# Fitting a nanobody to an SCP domain

The target is an SCP domain-containing protein from an animal (Eumetazoa), and the sequence here may cover just one domain of it. The site is mostly loops, with some helix and strand.

Target sequence: MLAAHNSYRARHCAQPLQLDDTLCRSAQDYAQKLASTNQFSHSGTKGVGENLYKAWSSTTIKINGATAVTSWYNEIKDYNFNNGGFSMKTGHFTQVVWRNTKKLGVGVAYADEGRTVYVVAQYSPPGNYQGQYQANVRPQGSC

Starting nanobody (VHH) sequence: DVQLVESGGGLVQPGGSLRLSCAASESISDIQYLAWYRQGPGEQRELVAVINFSDGTDYADSVKGRFTISRDNAKNMVYLLMSNLRPEDTAVYYCNRLYGGPWGQGTQVTVSS

Predicted complex (target, then binder):
């Protein structure tokens, strides 16, 4: 997950993230809560940005460390760099590449005997501040 | 867990307006995403509007330009201002965190002549 974030961030002139132990504990605890309740909701954790991913399969779910990050990043297809702002269709992408974000926490948990996976990423400082998109979400190759 | 209680629904004529309210049991200022959903008769619950912690908003295409989500952090309130209401807007409206649960009772909005 960290390597995938930093690969995408490099395309958008954002410095690499660093894993933070506190964010990782928070993200992992929340991923386990999602799996135990089997409910897909944001944590409400104050002061952090948060991306969530859920997937399921009729058999044991198989994902790699990039699966969730690629799903979030692919929202780039709907993002307008000339008129940046918050959208339900692009909010995961903009958080992944948010330039002012420095730290990442990651958590992964399984439910339904391994058929469902929940992935939680938490970010500090949070992204998606209205009015800050042009400075923080740069077009590919603009550096 | 934050508790969210919806109110302000009612019967309204087509073209009318309503403002729905959502009262939170604790501070909402740092909650990343708050949202309104609706569920019409025999339909699945659908996302209608979302507001982030910094007042960025987005809307379902079916309500864009007619509905406005807002928040008042000092009062721990989320609002949905609905304008130019249509019969297809008839539903039970729910407030929650984005992709949230459990659900409250909701507030019924009925648009009928």
């Amino acid at each position: 997950m960290l390597a995938a974030h930093n690969s995408y961030r490099a395309r958008h002139c954002a410095q690499p993230l660093q894993l933070d132990d506190t964010l990782c504990r928070s993200a992992q605890d929340y991923a386990q809560k999602l799996a135990s309740t089997n409910q897909f909701s944001h944590s409400g954790t104050k002061g952090v940005g948060e991306n969530l991913y859920k997937a399921w399969s009729s058999t044991t779910i198989k994902i790699n460390g990039a699966t969730a990050v690629t799903s979030w990043y692919n929202e780039i297809k709907d993002y307008n760099f000339n008129n940046g702002g918050f959208s339900m269709k692009t909010g995961h992408f903009t958080q992944v590449v948010w330039r002012n974000t420095k730290k990442l926490g990651v958590g992964v948990a399984y439910a339904d005997e391994g058929r469902t996976v929940y992935v939680v990423a938490q970010y500090s400082p949070p992204g998606n501040y209205q009015g800050q998109y042009q400075a923080n979400v740069r077009p590919q190759g603009s550096c | 867990d934050v508790q969210l209680v919806e109110s302000g629904g009612g019967l309204v004529q087509p073209g009318g307006s309503l403002r729905l309210s959502c009262a939170a049991s604790e501070s909402i200022s740092d909650i990343q995403y708050l949202a309104w959903y609706r569920q019409g008769p025999g339909e699945q619950r659908e996302l209608v509007a979302v507001i982030n912690f910094s007042d960025g908003t987005d809307y379902a295409d079916s309500v864009k330009g007619r509905f406005t989500i807002s928040r008042d952090n000092a009062k721990n309130m989320v609002y949905l201002l609905m304008s130019n209401l249509r019969p297809e807007d008839t539903a039970v409206y729910y407030c929650n965190r984005l992709y949230g649960g459990p659900w409250g009772q909701g507030t019924q909005v009925t648009v009928s002549s």

The site includes target residues N38 to E50, F86 to M88 and P126 to Q130, along with helical H92 and Q95. All structures and binding outcomes here come from computation rather than measurement. Each mutant is made from the running best, initially the starting nanobody, and CDR1, CDR2 and CDR3 are this binder's three variable loops.

## 1. G101K

Q: Is predicted binding to the target diminished in the G101K mutant?

A: No, it is about the same. Neither glycine nor lysine at this CDR3 position gives a reliable placement on the target, so there are no contacts to compare. The starting design remains the running best.

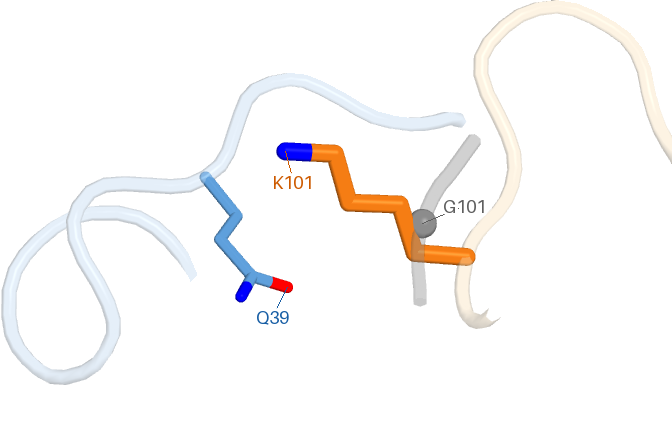
G101K is shown with target Q39, with the old side chain in gray, the new one in orange and the target in blue. These views use one predicted model apiece and draw its polar contacts as dashes; some don't hold up in repeat predictions, and the text doesn't count them.

## 2. Q32Y and F53Y

Q: What do Q32Y and F53Y do to the strength of the complex?

A: They are predicted to strengthen it, and both are carried forward. The previously unsettled binder now takes a definite position. In CDR1, Y32 lies against target G49, E50 and P126 and hydrogen-bonds to Q95, N128 and the G127 backbone. In CDR2, Y53 rests on target P126, G127 and Y129 and hydrogen-bonds to the backbone of P126 and G127.

Tyrosine plausibly suits this surface because its ring can cover glycine and proline while its hydroxyl reaches exposed polar groups. Neither mutation can be credited alone.

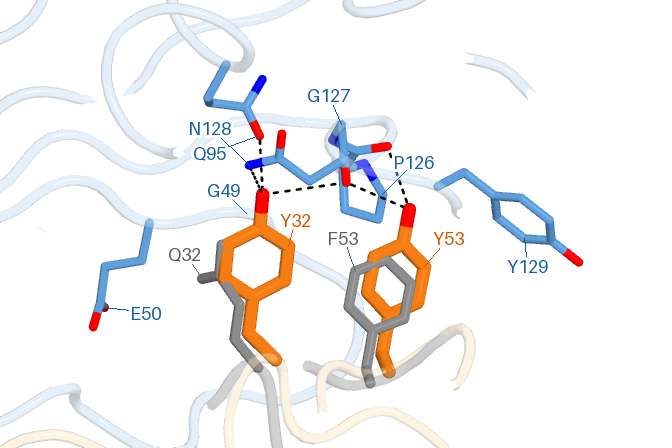
Q32Y and F53Y are shown with target G49, E50, Q95 and P126 to Y129.

## 3. Y59N

Q: Does the Y59N mutant show enhanced affinity over the running best?

A: No, predicted affinity is diminished. Y59 in CDR2 has no consistent target contact, and N59 only grazes target M88. Elsewhere, binder E26 loses its packing and salt bridge with target K46, and binder D30 its backbone hydrogen bond with target G47. The tyrosine may support the interface indirectly.

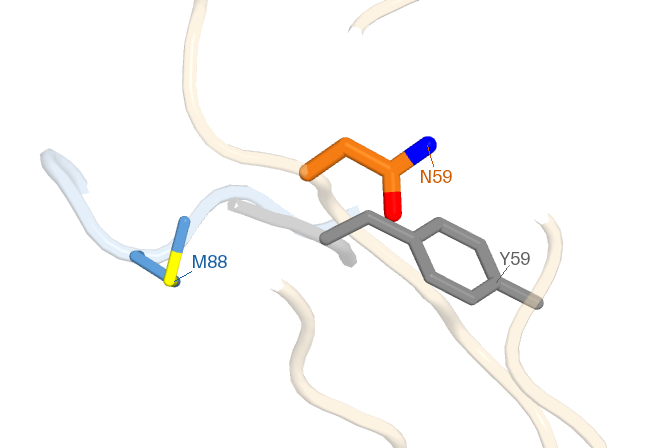
Y59N is shown with target M88.

## 4. V50S and Y99M

Q: Is binding diminished in the mutant carrying V50S and Y99M?

A: Yes, predicted binding falls sharply, and the binder has no reliable placement. V50 in CDR2 had rested on target F86 and M88, and Y99 in CDR3 on target F40, S41 and H42. Serine offers less nonpolar surface and methionine lacks a ring, so either could be responsible.

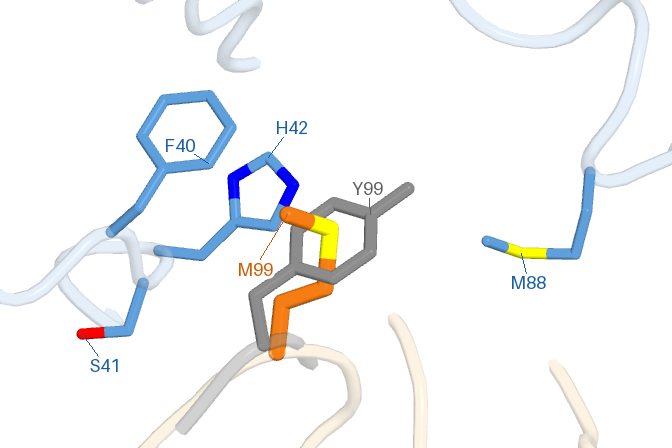
Y99M is shown with target F40, S41, H42 and M88.

## 5. D58N and G101A

Q: What do D58N and G101A do to the strength of the complex?

A: They greatly weaken the modelled complex, leaving its arrangement uncertain. D58 in CDR2 had contacted target F86 and M88 and hydrogen-bonded to the M88 backbone, while binder G101 had only brushed target Q39 and S41. Asparagine may accept that bond less well, or alanine may restrict CDR3, but the effects cannot be separated.

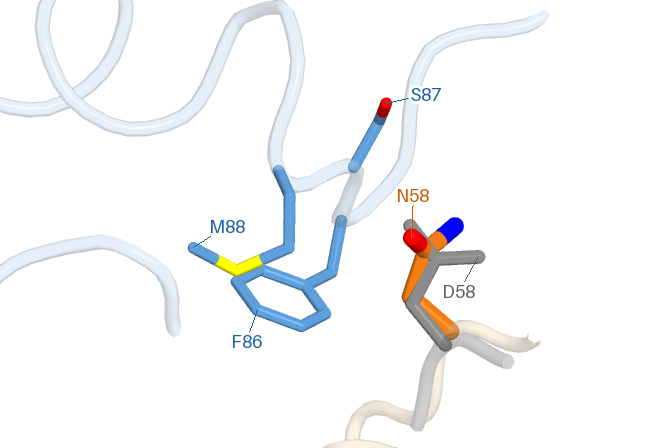
D58N is shown with target F86, S87 and M88.

## 6. Y32W

Q: Does Y32W enhance affinity over the running best?

A: No, computed affinity is much diminished, and no dependable binding position emerges. Binder Y32 had fitted against target G49, E50 and P126 while bonding to Q95, G127 and N128. Tryptophan is bulkier and has no hydroxyl, which suggests that being aromatic is not enough here.

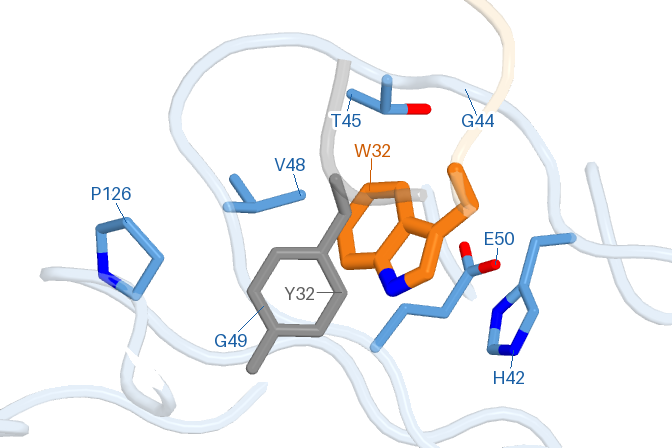
Y32W is shown with target residues including H42, G49, E50 and P126.

## 7. Y53L

Q: Is binding diminished in the Y53L mutant?

A: Yes, it is predicted to be far weaker, with the binder's placement unresolved. Leucine is hydrophobic, but probably cannot reproduce tyrosine's flat contact with target P126, G127 and Y129, and its side chain cannot hydrogen-bond to that loop.

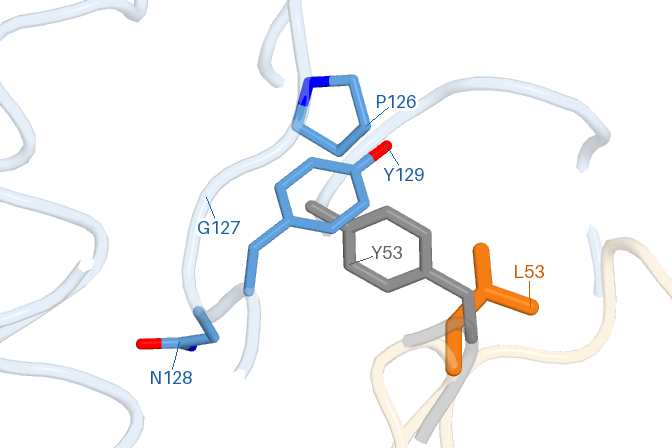
Y53L is shown with target P126 to Y129.

## 8. S27N and D30Q

Q: What do S27N and D30Q do to the strength of the complex?

A: They are predicted to weaken it severely, leaving no trustworthy placement. In CDR1, S27 had made a backbone hydrogen bond to target K46, while binder D30 had lain against K46 and bonded backbone to backbone with target G47. Backbone bonds need no particular side chain, so these contacts do not readily explain the loss.

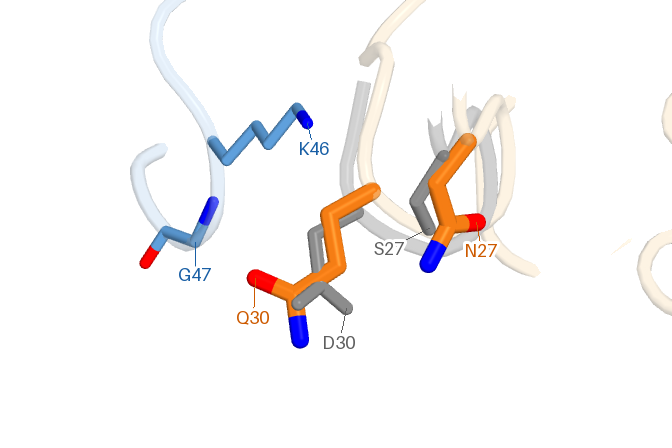
S27N and D30Q are shown with target K46 and G47.

## 9. L98G

Q: Does the L98G mutant show enhanced affinity over the running best?

A: Yes, predicted affinity is enhanced, and L98G is carried forward. L98 in CDR3 had packed against target H42 and shared a backbone hydrogen bond with it, whereas G98 only skims target F40, S41 and H42.

The gains lie elsewhere: binder N52 meets target F86, binder R97 leans on target H42, and binder Y99 hydrogen-bonds to target H92. Bonds from binder Y32 and R97 to the target backbone at G127 and S43, respectively, are lost. Small, flexible glycine may let its neighbours settle more favorably.

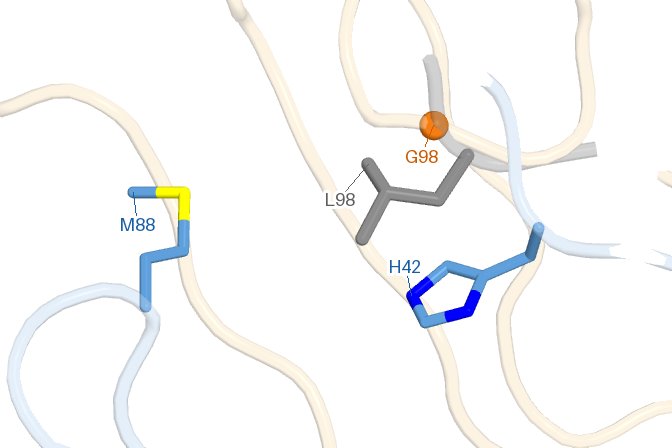
L98G is shown with target H42 and M88.

## 10. Y53W

Q: Is binding diminished in the Y53W mutant?

A: Yes, modelled binding is diminished. Tryptophan still covers target P126, G127 and Y129 and bonds to the G127 backbone, but the hydrogen bond to P126 is gone. A ring seems to preserve the packing, while tyrosine better matches the loop's polar groups.

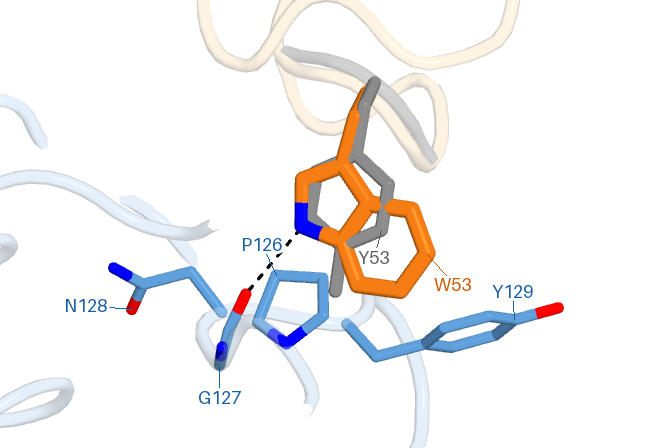
Y53W is shown with target P126 to Y129.

## 11. S27Y and D30Q

Q: What do S27Y and D30Q do to the strength of the complex?

A: They weaken it in the prediction. Binder Q30 keeps the aspartate's contacts with target K46 and G47, but binder Y27 loses the serine's hydrogen bond and hardly reaches K46. That points toward position 27, although removing a negative charge near the lysine could also matter.

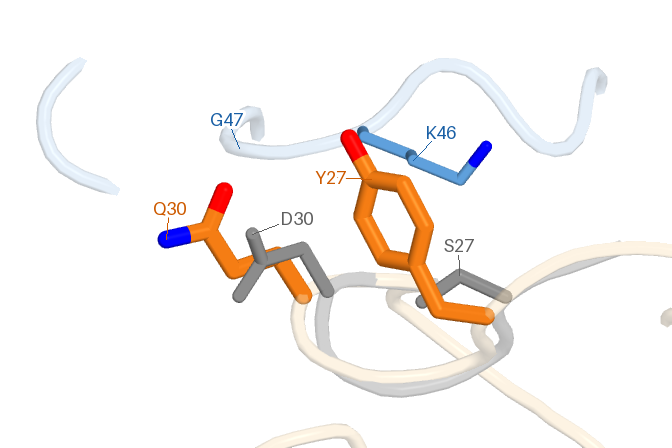
S27Y and D30Q are shown with target K46 and G47.

## 12. Y53K

Q: Does Y53K enhance affinity over the running best?

A: No, expected affinity drops steeply, and the binder cannot be placed with confidence. Lysine can donate hydrogen bonds, but its flexible, charged chain is probably a poor substitute for a ring lying on target P126, G127 and Y129.

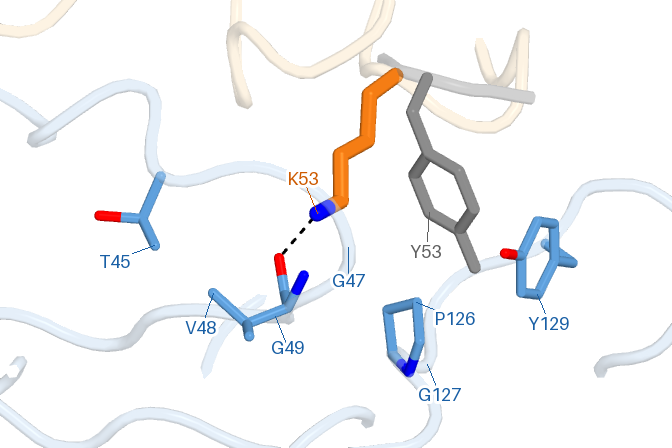
Y53K is shown with target residues including G49, P126, G127 and Y129.

## 13. R97W

Q: Is binding diminished in the R97W mutant?

A: Yes, predicted binding is diminished. R97 in CDR3 had contacted target H42 and S43 and hydrogen-bonded to the H42 backbone. Tryptophan extends the packing to target G44 but lacks that bond. Binder Y99 also loses its packing against target F40 and H92, and binder D1 its salt bridge with target K33. The rigid bulk may shift the binder.

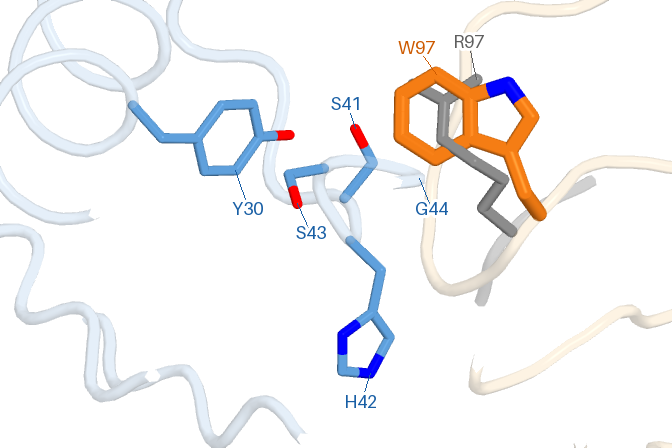
R97W is shown with target Y30 and S41 to G44.

## 14. Y53V

Q: What does Y53V do to the strength of the complex?

A: It greatly weakens the computed complex, which has no settled geometry. Valine is probably too short to span target P126, G127 and Y129, and has no hydroxyl for their backbone. As with leucine and lysine, losing the ring costs more than enlarging it to tryptophan.

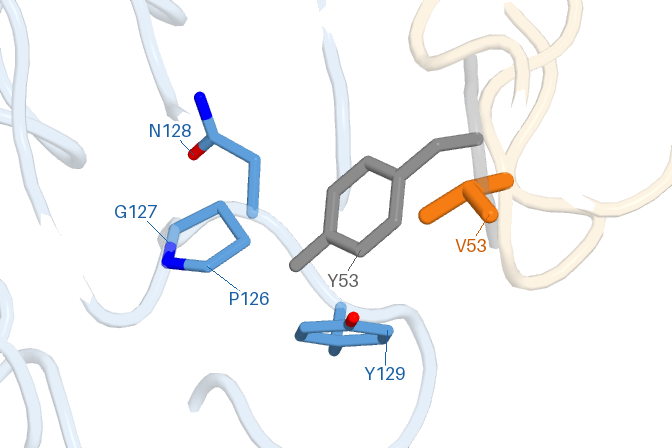
Y53V is shown with target P126 to Y129.

## 15. T57V and G100I

Q: Does the mutant carrying T57V and G100I show enhanced affinity over the running best?

A: No, modelled affinity is diminished. Position 57 in CDR2 only grazes target F86 either way. In CDR3, I100 trades glycine's light touch on target F40 for packing against target Y30 and L34. Meanwhile, binder R97 loses its packing and hydrogen bond with target H42, and binder N52 its packing with F86. Isoleucine may displace the loop, though its effect is not isolated.

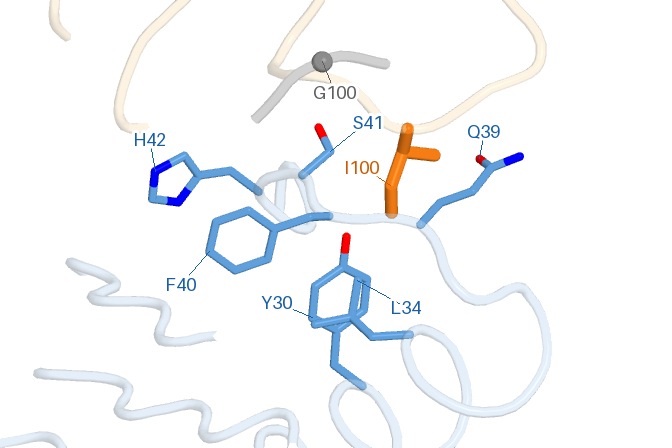
G100I is shown with target Y30, L34 and Q39 to H42, with the old binder laid onto the new pose.

## 16. E26D

Q: Is binding diminished in the E26D mutant?

A: No, predicted binding is comparable, and the running best keeps E26. The shorter acid in CDR1 preserves the salt bridge with target K46, suggesting some tolerance for length. Binder N52 loses its packing against target F86 without a notable net cost.

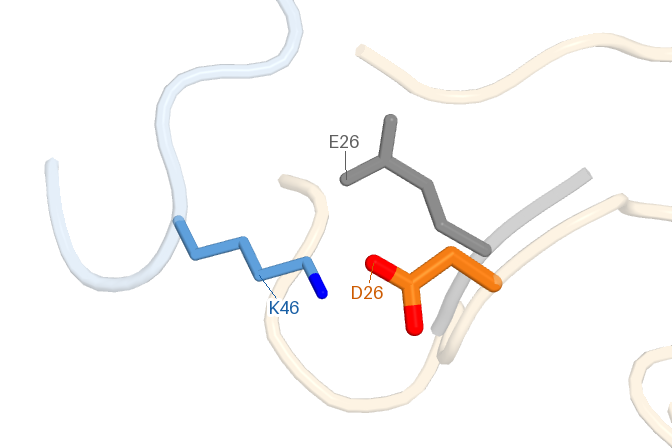
E26D is shown with target K46.

## 17. N52F and R97S

Q: What do N52F and R97S do to the strength of the complex?

A: They are predicted to weaken it greatly, with no reliable placement remaining. N52 in CDR2 had touched target F86 and bonded to the N128 backbone, while binder R97 had engaged target H42 and S43. Phenylalanine has no polar group and serine has little reach, so either or both may be at fault.

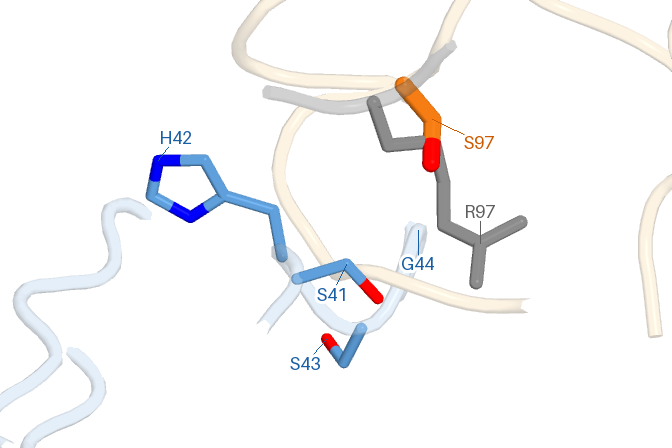
R97S is shown with target S41 to G44, with the mutant laid onto the earlier design's pose.

## 18. G101K

Q: Does G101K enhance affinity over the present running best?

A: Yes, predicted affinity is enhanced, and the mutation is kept. Glycine had only brushed target F40 and S41, whereas K101 bonds backbone to backbone with F40. Binder I31 and Y32 gain packing against target G44 and H42, respectively, and binder D30 exchanges its backbone-to-backbone bond with target G47 for another bond to that backbone. Binder E26 loses its salt bridge with target K46, and binder Y32 its packing against target P126.

The lysine forms no salt bridge with the target, so the benefit may come from loop shape. The same mutation makes no clear difference in mutant 1, suggesting that it needs an established interface.

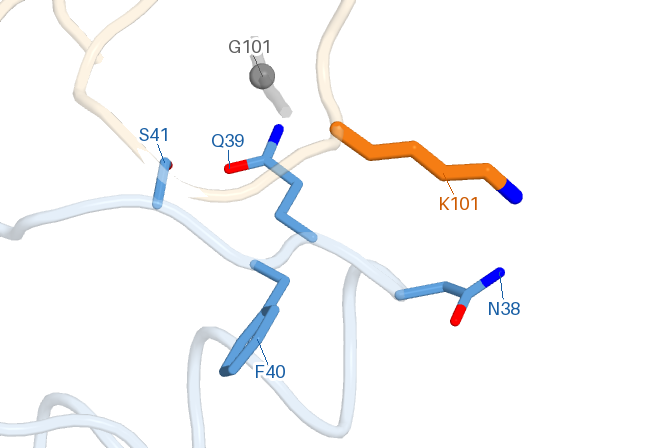
G101K is shown with target N38 to S41.

## What this target wants from a binder

The overall best design carries Q32Y, F53Y, L98G and G101K. It is predicted to bind far better than the start, with a confidently modelled interface.

Final sequence: DVQLVESGGGLVQPGGSLRLSCAASESISDIYYLAWYRQGPGEQRELVAVINYSDGTDYADSVKGRFTISRDNAKNMVYLLMSNLRPEDTAVYYCNRGYGKPWGQGTQVTVSS

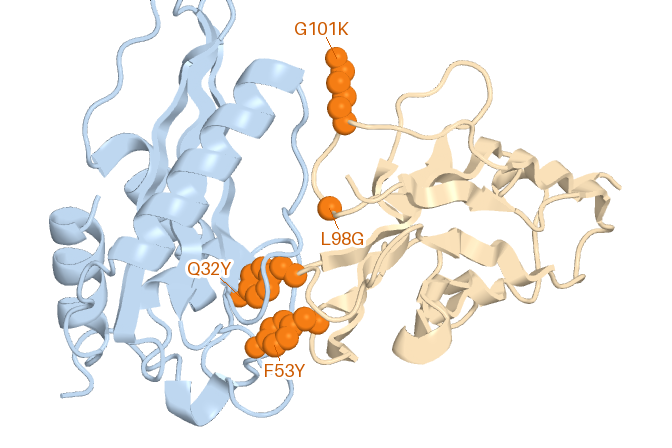
The whole final complex is shown with the target in pale blue, the binder in pale orange and side chains that differ from the start as orange spheres.

The predictions favor tyrosines at binder positions 32 and 53, combining flat packing with hydrogen bonds around the target's P126 to Y129 loop. Polar binder residues N52 and S54 also bond to that loop's backbone. Target F86 and M88 form a patch covered by aromatic or nonpolar binder residues Y33, L47 and V50, with acidic D58 supplying hydrogen bonds alongside.

Along target F40 to H42, the favored CDR3 has a long, polar arginine at 97, glycine at 98, tyrosine at 99, and backbone bonds from G100 and K101.

The predictions argue against nonaromatic residues at binder position 53, tryptophan at 32, 53 or 97, and asparagine in place of Y59. Changes at 27, 30, 50, 52, 57, 58, 99 and 100 deserve caution, though they fare poorly only as members of pairs. Overall, matching the target's exposed backbone appears to matter more than adding bulk.